# Mutations in a nanobody designed against a bacterial RNA helicase

Target, a bacterial RNA helicase (possibly a single domain of it): MKPNDVAAWMLALIEREGCLYQDDVVDYLVKQDAEELLRENADGNLVVGTQVLTAFRKLTESDVVWVKPDRYWRFRVAEDEPGREARG

Starting nanobody, numbered sequentially along the chain: QVQLVESGGGVVQPGRSLRLSCAASGFTLSEEYNGWYRQAPGKQRELVASIFLRSGLINYADSVKGRFTISRDNSKNTMYLQMNSLKPEDTAVYYCATLLFEDGDLTWYWGQGTQVTVSS

Co-folded model of the target and the binder:
Amino acid sequence: MKPNDVAAWMLALIEREGCLYQDDVVDYLVKQDAEELLRENADGNLVVGTQVLTAFRKLTESDVVWVKPDRYWRFRVAEDEPGREARG
Amino acid sequence: QVQLVESGGGVVQPGRSLRLSCAASGFTLSEEYNGWYRQAPGKQRELVASIFLRSGLINYADSVKGRFTISRDNSKNTMYLQMNSLKPEDTAVYYCATLLFEDGDLTWYWGQGTQVTVSS
Repeated sequence: MKPNDVAAWMLALIEREGCLYQDDVVDYLVKQDAEELLRENADGNLVVGTQVLTAFRKLTESDVVWVKPDRYWRFRVAEDEPGREARG
Repeated sequence: QVQLVESGGGVVQPGRSLRLSCAASGFTLSEEYNGWYRQAPGKQRELVASIFLRSGLINYADSVKGRFTISRDNSKNTMYLQMNSLKPEDTAVYYCATLLFEDGDLTWYWGQGTQVTVSS
């Protein structure tokens, strides 16, 4: 499983469902036996690794935002502030 | 039954062109993510070109940008890869792939592959 394959999966799922929670990506990578694409954050929790996030950023550019309080990605809307993060 | 069947591979001289086809059955190609991948001997499989569902986003690997064109003919349920200005480095088995949405999940499906050989 390559970072670009995971990034494609992520965007395809956002296109179908409207949003994508990080926990669902982590679960997918565990099920695909691709734990090398995960990392531990400062709290010791498994999160999506840097290689995947870099590939995803390159693929989606400014079209997708990270909604930090709820820990999911969705497509940008006109009300969003500039940048890759949104409050909700 | 879901099937992807590649065709159009062959042996060509550098600088020539080939057009690969991927005929899909058991699902509607235009409703899913589709991509062309390749694997050269002794190397890992790599993305060549892809088309996303609703965004219309077409993505190319840097090594093929400007030379290869991905497209679909929805009336034939077929995806294409036009490969121009072929180089020896393009020698590989080429696969088509899709992410099919089933019961809330996306599952990868792959064709059997078609060989492209570029040699002088």

All structures and binding changes described here were computed rather than measured.

1. In simulations of the complex, the E31Y/Y33P candidate was predicted to bind far less favorably than its parent sequence, the starting nanobody. Both mutations lay in the binder's CDR1 loop, where E31 had formed a backbone hydrogen bond with target R16 and Y33 had rested against target A8. The candidate could not be placed reliably on the target, so its contacts were unknown. Proline removes the aromatic ring and restricts the backbone, which may have distorted the loop, but its effect could not be separated from that of E31Y. Neither mutation was kept.

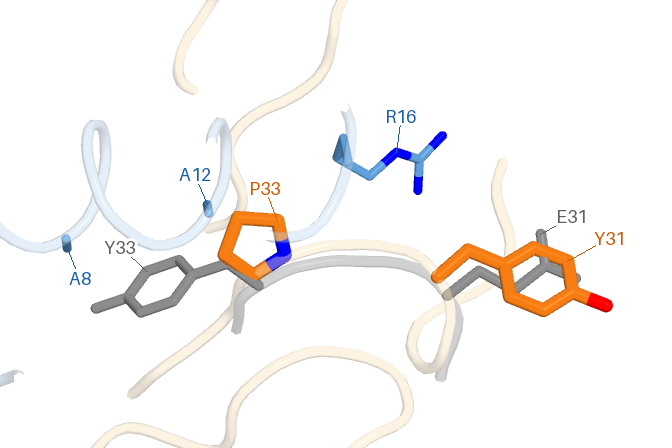
E31Y/Y33P is laid onto the parent's pose near target A8, A12 and R16, with old side chains in gray, new ones in orange and target residues in blue. Dashes in these pictures mark polar contacts in a single prediction; the text follows the consensus of the predictions, so the two can differ.

2. Predicted binding after F101Y was far better than that of the parent sequence. In CDR3, F101 had lain against target R16 and E17. Tyrosine kept both contacts, reached target L13 and formed a hydrogen bond with E17, while binder F52 gained a contact with target E15. The likely advantage was that the ring stayed in place while the added hydroxyl gave the acidic E17 a polar partner. This candidate became the parent sequence.

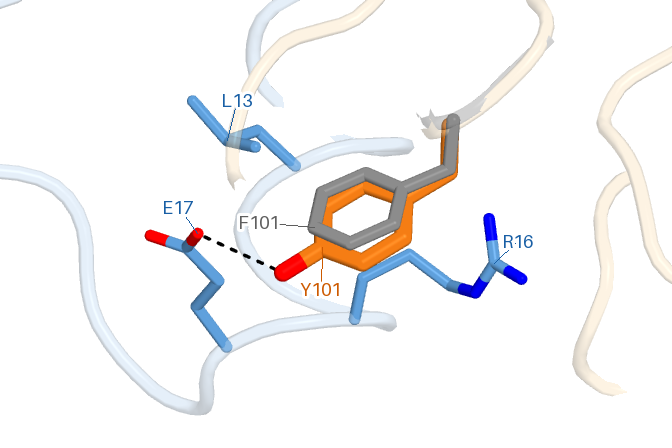
F101Y is shown with target L13, R16 and E17.

3. Applied to the parent sequence, Y33F/L100I was predicted to disfavor binding. Phenylalanine at binder position 33 touched target A8, as tyrosine had, and position 100 in CDR3 made no lasting contact with the target as either leucine or isoleucine. The contacts therefore did not explain the loss. Either the missing hydroxyl or an effect of isoleucine on the shape of CDR3 could have contributed, and both mutations were dropped.

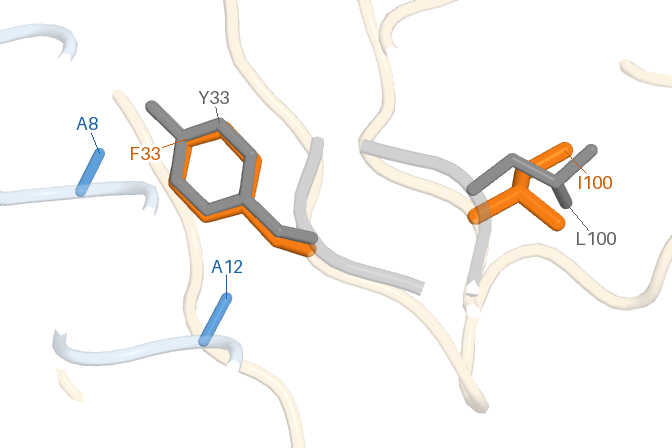
Y33F/L100I is shown with target A8 and A12.

4. Modelled binding to the target under Y33F/F52L was greatly impaired. In the parent, F52 of CDR2 covered a broad patch formed by target A8, L11, A12, E15 and L59, sharing A8 with binder Y33. No dependable arrangement of the mutant complex emerged. Leucine is smaller than phenylalanine and lacks its flat face, so it may have covered this largely nonpolar patch poorly, although Y33F could also have been responsible. The parent sequence was retained.

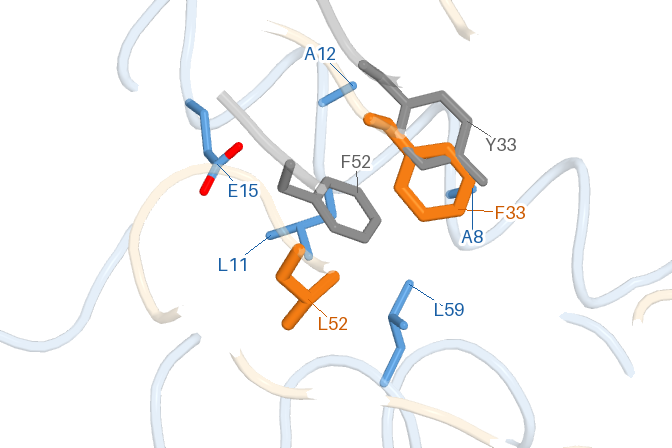
Y33F/F52L is shown with target A8, L11, A12, E15 and L59.

5. The prediction for Y33I was that it weakened binding greatly. Whereas the binder's tyrosine had met target A8, isoleucine met A12, one turn farther along the same helix. Because this mutation came alone, it showed that position 33 mattered in its own right. A shorter side chain that branches close to the backbone apparently could not stand in for the ring, and it was not carried forward.

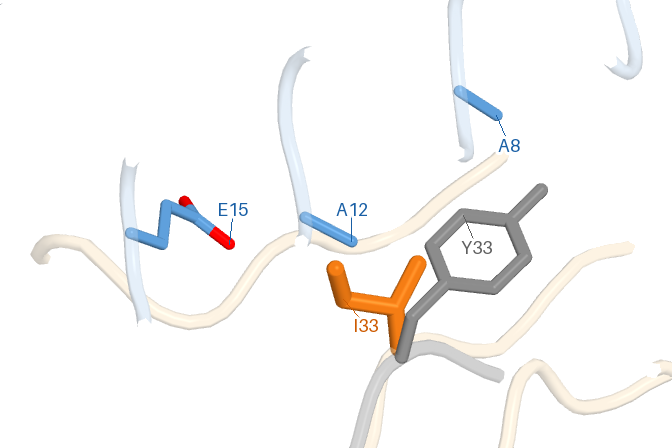
Y33I is shown with target A8, A12 and E15.

6. For the N34D/D105E candidate, the computed interface bound far better than the parent's. Binder position 34, in CDR1, had no persistent target contact before or after. In CDR3, D105 had also lacked one, and the longer E105 only grazed target K31. More changed elsewhere: binder R54 settled against target R16, binder W108 reached target A8, and binder L106 gained a backbone hydrogen bond with target W9. Backbone hydrogen bonds were lost between binder E31 and target R16, and from binder L53 and R54 to target E15. Attraction between glutamate and lysine may have helped, as may a shift in how the loops sat, but neither mutation could be credited alone. Both joined F101Y in the parent sequence.

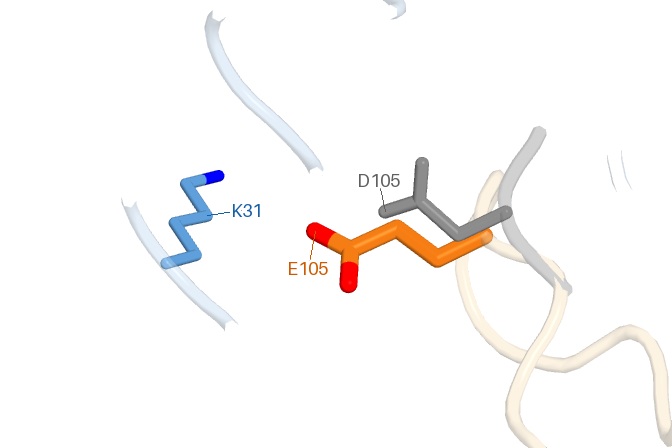
D105E is shown with target K31.

7. In simulations, the L57I/L99F candidate was predicted to bind less favorably than the parent sequence. In CDR2, L57 had brushed target L11 and L59, and isoleucine made similarly light contact with target L11 and E15. In CDR3, L99 had leaned on target W9, and the larger phenylalanine extended to A8 and A12 as well. Touching more of the helix thus did not ensure a better result. The ring may have crowded neighboring binder residues, or isoleucine may have suited CDR2 less well. The pair was discarded.

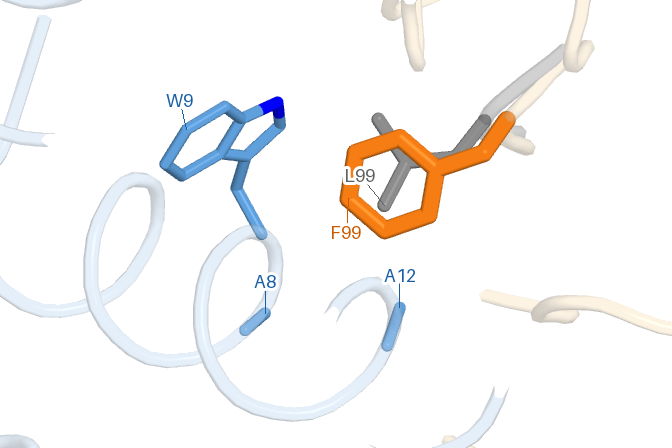
L99F is shown with target A8, W9 and A12.

8. After N59S/Y101M, predicted binding was far worse than that of the parent sequence. Binder N59, in CDR2, had made only a glancing contact with target L59, which serine did not maintain. Methionine at binder position 101 still lay along target R16 but lost the hydrogen bond to target E17. That loss was a plausible cause, given the earlier benefit of F101Y, though a contribution from N59S could not be excluded. Neither mutation was adopted.

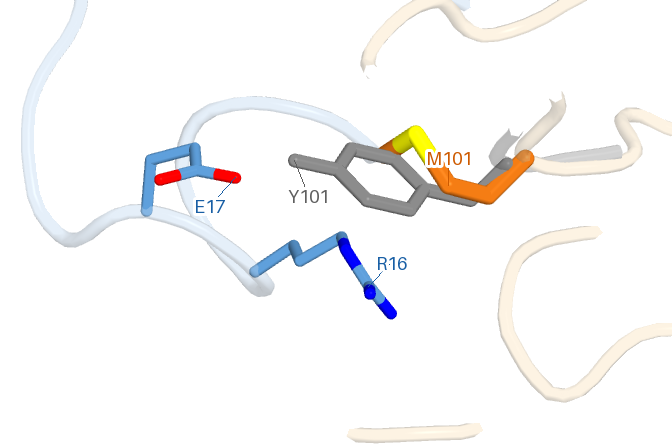
Y101M is shown with target R16 and E17.

9. Introduced into the parent sequence, E32T strongly disfavored binding in the model. E32 in CDR1 had formed a salt bridge with target R16, whereas the short, neutral threonine had no stable contact with the target. Binder F52 also lost touch with target A12, and binder R54 moved away from target R16, ending both their packing and a close approach of like charges. Binder L53 regained its backbone hydrogen bond with target E15, and binder Y101 added packing against target E17, but these did not compensate. The result suggested that R16 needed an acidic partner, and E32 was retained.

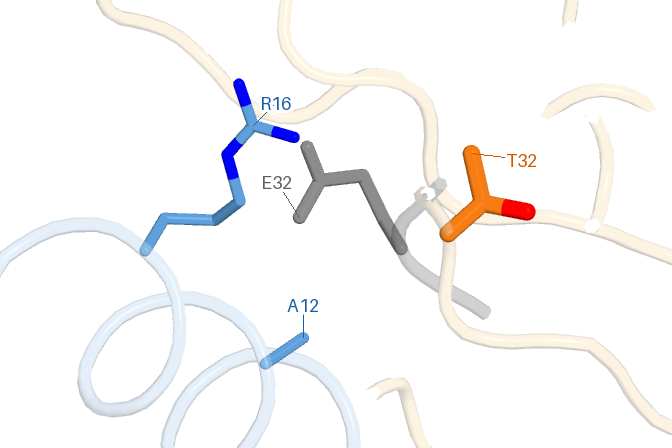
E32T is shown with target A12 and R16.

10. Under Y33L, computed binding to the target was severely impaired. Leucine contacted target A8 just as the binder's tyrosine had, so the loss was not evident from the contacts. Taken with Y33I, it implied that a hydrophobic side chain was not enough here, and that tyrosine's shape or hydroxyl supported the fit in some other way. The parent sequence was unchanged.

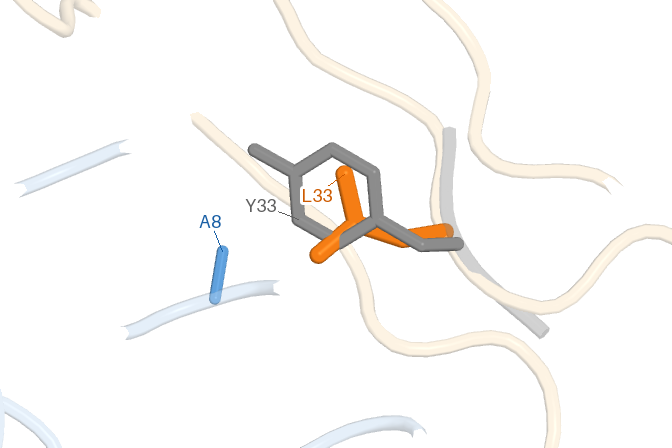
Y33L is shown with target A8.

11. L57R was expected to leave binding about the same. In place of leucine's marginal contacts with target L11 and L59, the binder's arginine packed against L11, donated a hydrogen bond to the backbone of L59 and formed a salt bridge with target D63. These interactions may have been offset by the cost of stripping water from a long, charged side chain and holding it still. Position 57 tolerated the mutation, but with no clear gain the parent kept leucine.

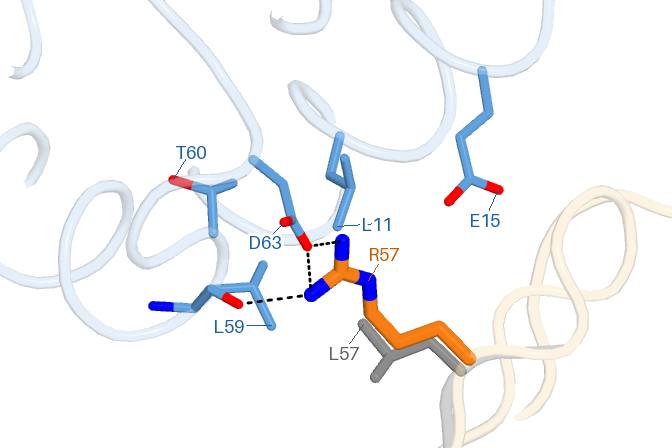
L57R is shown with target L11, E15, L59, T60 and D63.

12. For the E32M/Y33F candidate, the modelled interface bound far worse. Methionine at binder position 32 lay against target A12 and R16 but could not form the salt bridge, while binder F33 stayed on target A8. A backbone hydrogen bond appeared between binder S55 and target E15, and the one between binder L106 and target W9 disappeared. As with E32T, losing the negative charge was a likely cause, although Y33F prevented a firm assignment. The candidate was set aside.

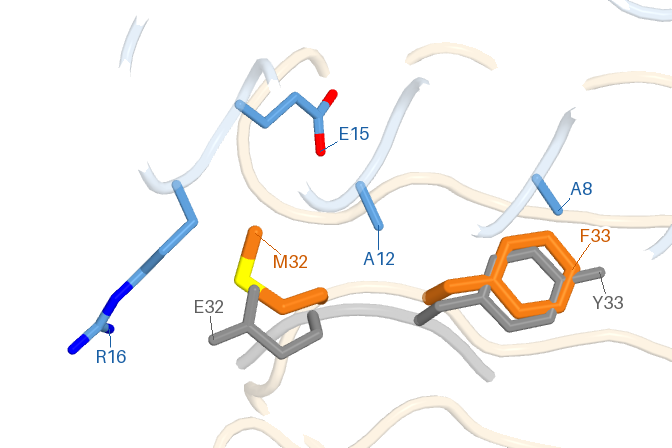
E32M/Y33F is shown with target A8, A12, E15 and R16.

13. The S55Q candidate was computed to bind the target less favorably than the parent sequence did. The small S55 of CDR2 had been hydrogen-bonded to target E15. With glutamine, the bond to E15 involved the backbone, and the residue lay against target E15 and F75. Binder E32 added packing with target A12 and R16, as did the binder's framework Q44 with target K2. However, binder R54 lost its packing with target R16, binder W108 left target A8, and binder L106 lost its hydrogen bond with target W9. The longer side chain may have nudged the nanobody out of its preferred position, and serine was kept.

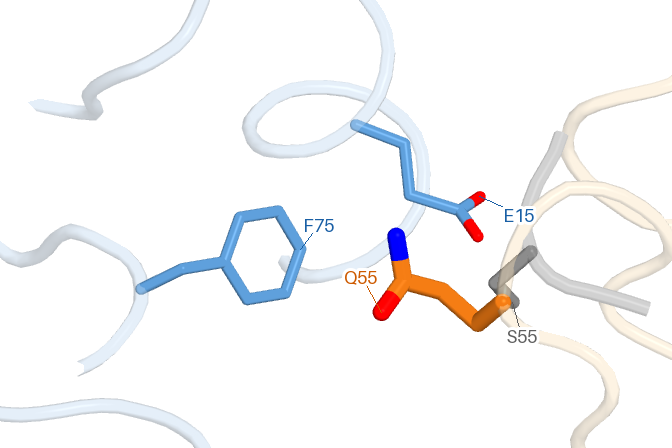
S55Q is shown with target E15 and F75.

14. Binding after L106V was predicted to be far worse than that of the parent sequence. L106 in CDR3 had nestled among target W9, A12 and L13. Valine kept the backbone hydrogen bond with W9 and the packing with W9 and L13, but no longer reached A12. New contacts of binder L99 with target A8 and binder Y101 with target E17 did not make up the difference. Valine, which is shorter and branches nearer the backbone, probably fitted this hydrophobic surface less closely. It was not retained.

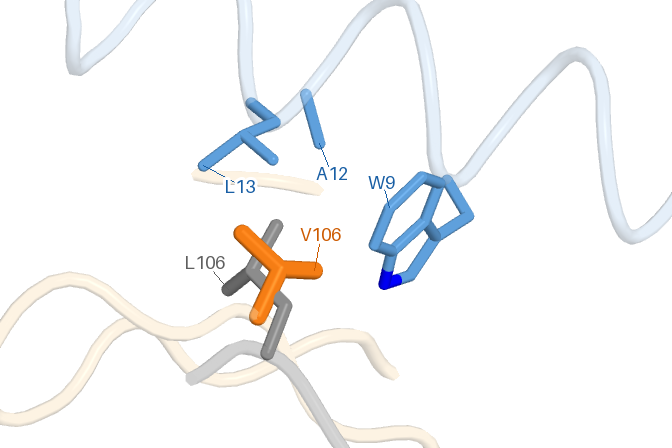
L106V is shown with target W9, A12 and L13.

15. Applied to the parent sequence, S55H was predicted to disfavor binding. The binder's histidine lay against target E15, D63 and F75, formed a hydrogen bond with D63, and replaced serine's bond to E15 with one involving the backbone. Binder E32 and Q44 gained the same contacts as under S55Q, binder R54 and L106 suffered the same losses, and binder F52 parted from target A12. Two different larger residues had now added local contacts while disturbing others, which suggested that small size was useful at position 55. Serine again remained.

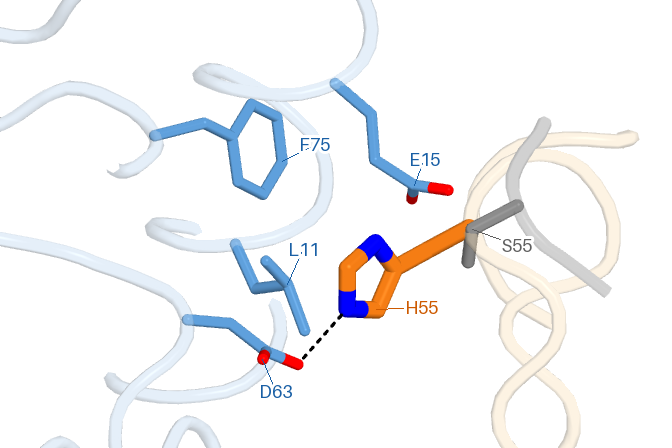
S55H is shown with target L11, E15, D63 and F75.

16. Predicted binding to the target under L106I was greatly impaired. Isoleucine preserved the binder's packing with target W9, A12 and L13 and its backbone hydrogen bond with W9, and binder Y101 gained packing with target E17. Nothing in these contacts accounted for the decline. Isoleucine and valine both branch at the beta carbon, however, so their shared outcome pointed to side-chain shape or backbone preference more than to size. The parent kept leucine.

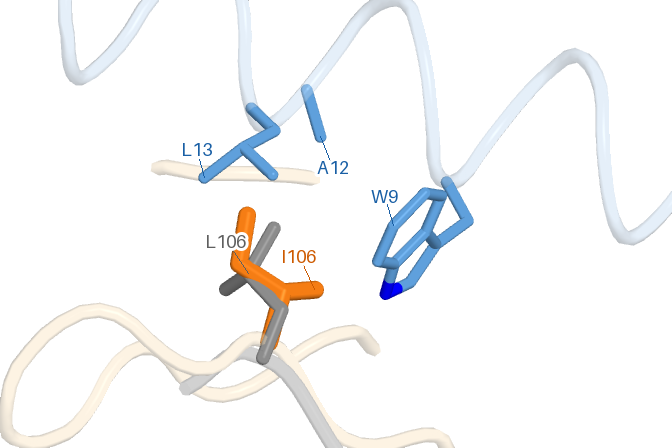
L106I is shown with target W9, A12 and L13.

17. For the Y33F/W108F candidate, the interface was computed to bind far worse. Binder F33 remained against target A8. In CDR3, W108 had spanned target D5 and A8, whereas phenylalanine touched target M1 and D5, giving up A8 for the end of the chain. The smaller ring may have covered the helix less well. Y33F was never tested alone, however, and every candidate carrying it fared worse, so the loss could not be assigned to W108F. Both mutations were rejected.

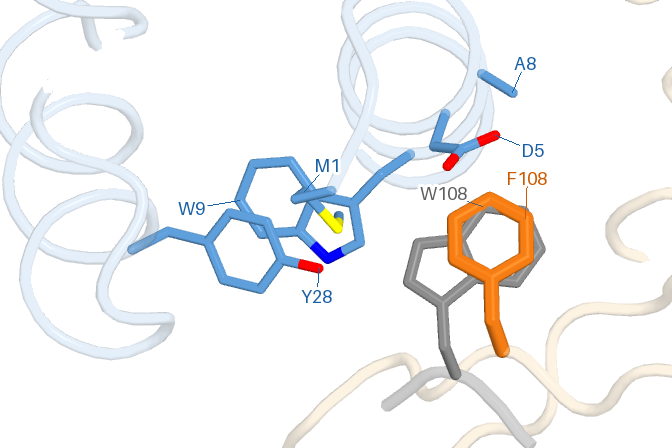
W108F is shown with target M1, D5, A8, W9 and Y28.

The best design overall was candidate 6, which carried N34D/F101Y/D105E relative to the starting nanobody. It was predicted to bind far better than the start, and its interface was modelled with confidence.

Final sequence: QVQLVESGGGVVQPGRSLRLSCAASGFTLSEEYDGWYRQAPGKQRELVASIFLRSGLINYADSVKGRFTISRDNSKNTMYLQMNSLKPEDTAVYYCATLLYEDGELTWYWGQGTQVTVSS

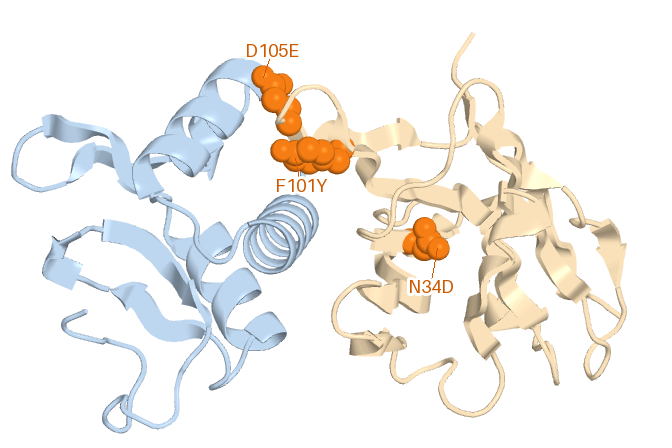
The final complex is shown with the target in pale blue, the binder in pale orange and the side chains changed by N34D/F101Y/D105E as orange spheres.

The predictions favored a binder that covered the nonpolar face of the target helix at A8, W9, L11, A12 and L13 while supplying partners for the charged residues around it. On the binder, the packing came from aromatic Y33, F52 and W108 and from L99 and L106. Single mutations supported tyrosine at 33 and leucine at 106 most directly, whereas the evidence for the others came from paired mutations.

Among the polar contacts, the predictions favored an acidic binder E32 opposite target R16, a tyrosine at binder position 101 to bond with target E17, and a small binder S55 to bond with target E15. The final model also held a salt bridge from the binder's framework R45 to target D5, and binder R54 lay against target E15 and R16, but neither position was varied. Binder D34 and E105 were favored as a pair, and position 57 accepted either leucine or arginine.

The binder changes to avoid, according to the predictions, were removing the charge at 32, placing aliphatic residues at 33, enlarging 55 and introducing beta branching at 106. Additional contacts alone were a poor guide to predicted binding, and the clearest single gain came from keeping an existing ring and adding a hydroxyl where the target offered a partner.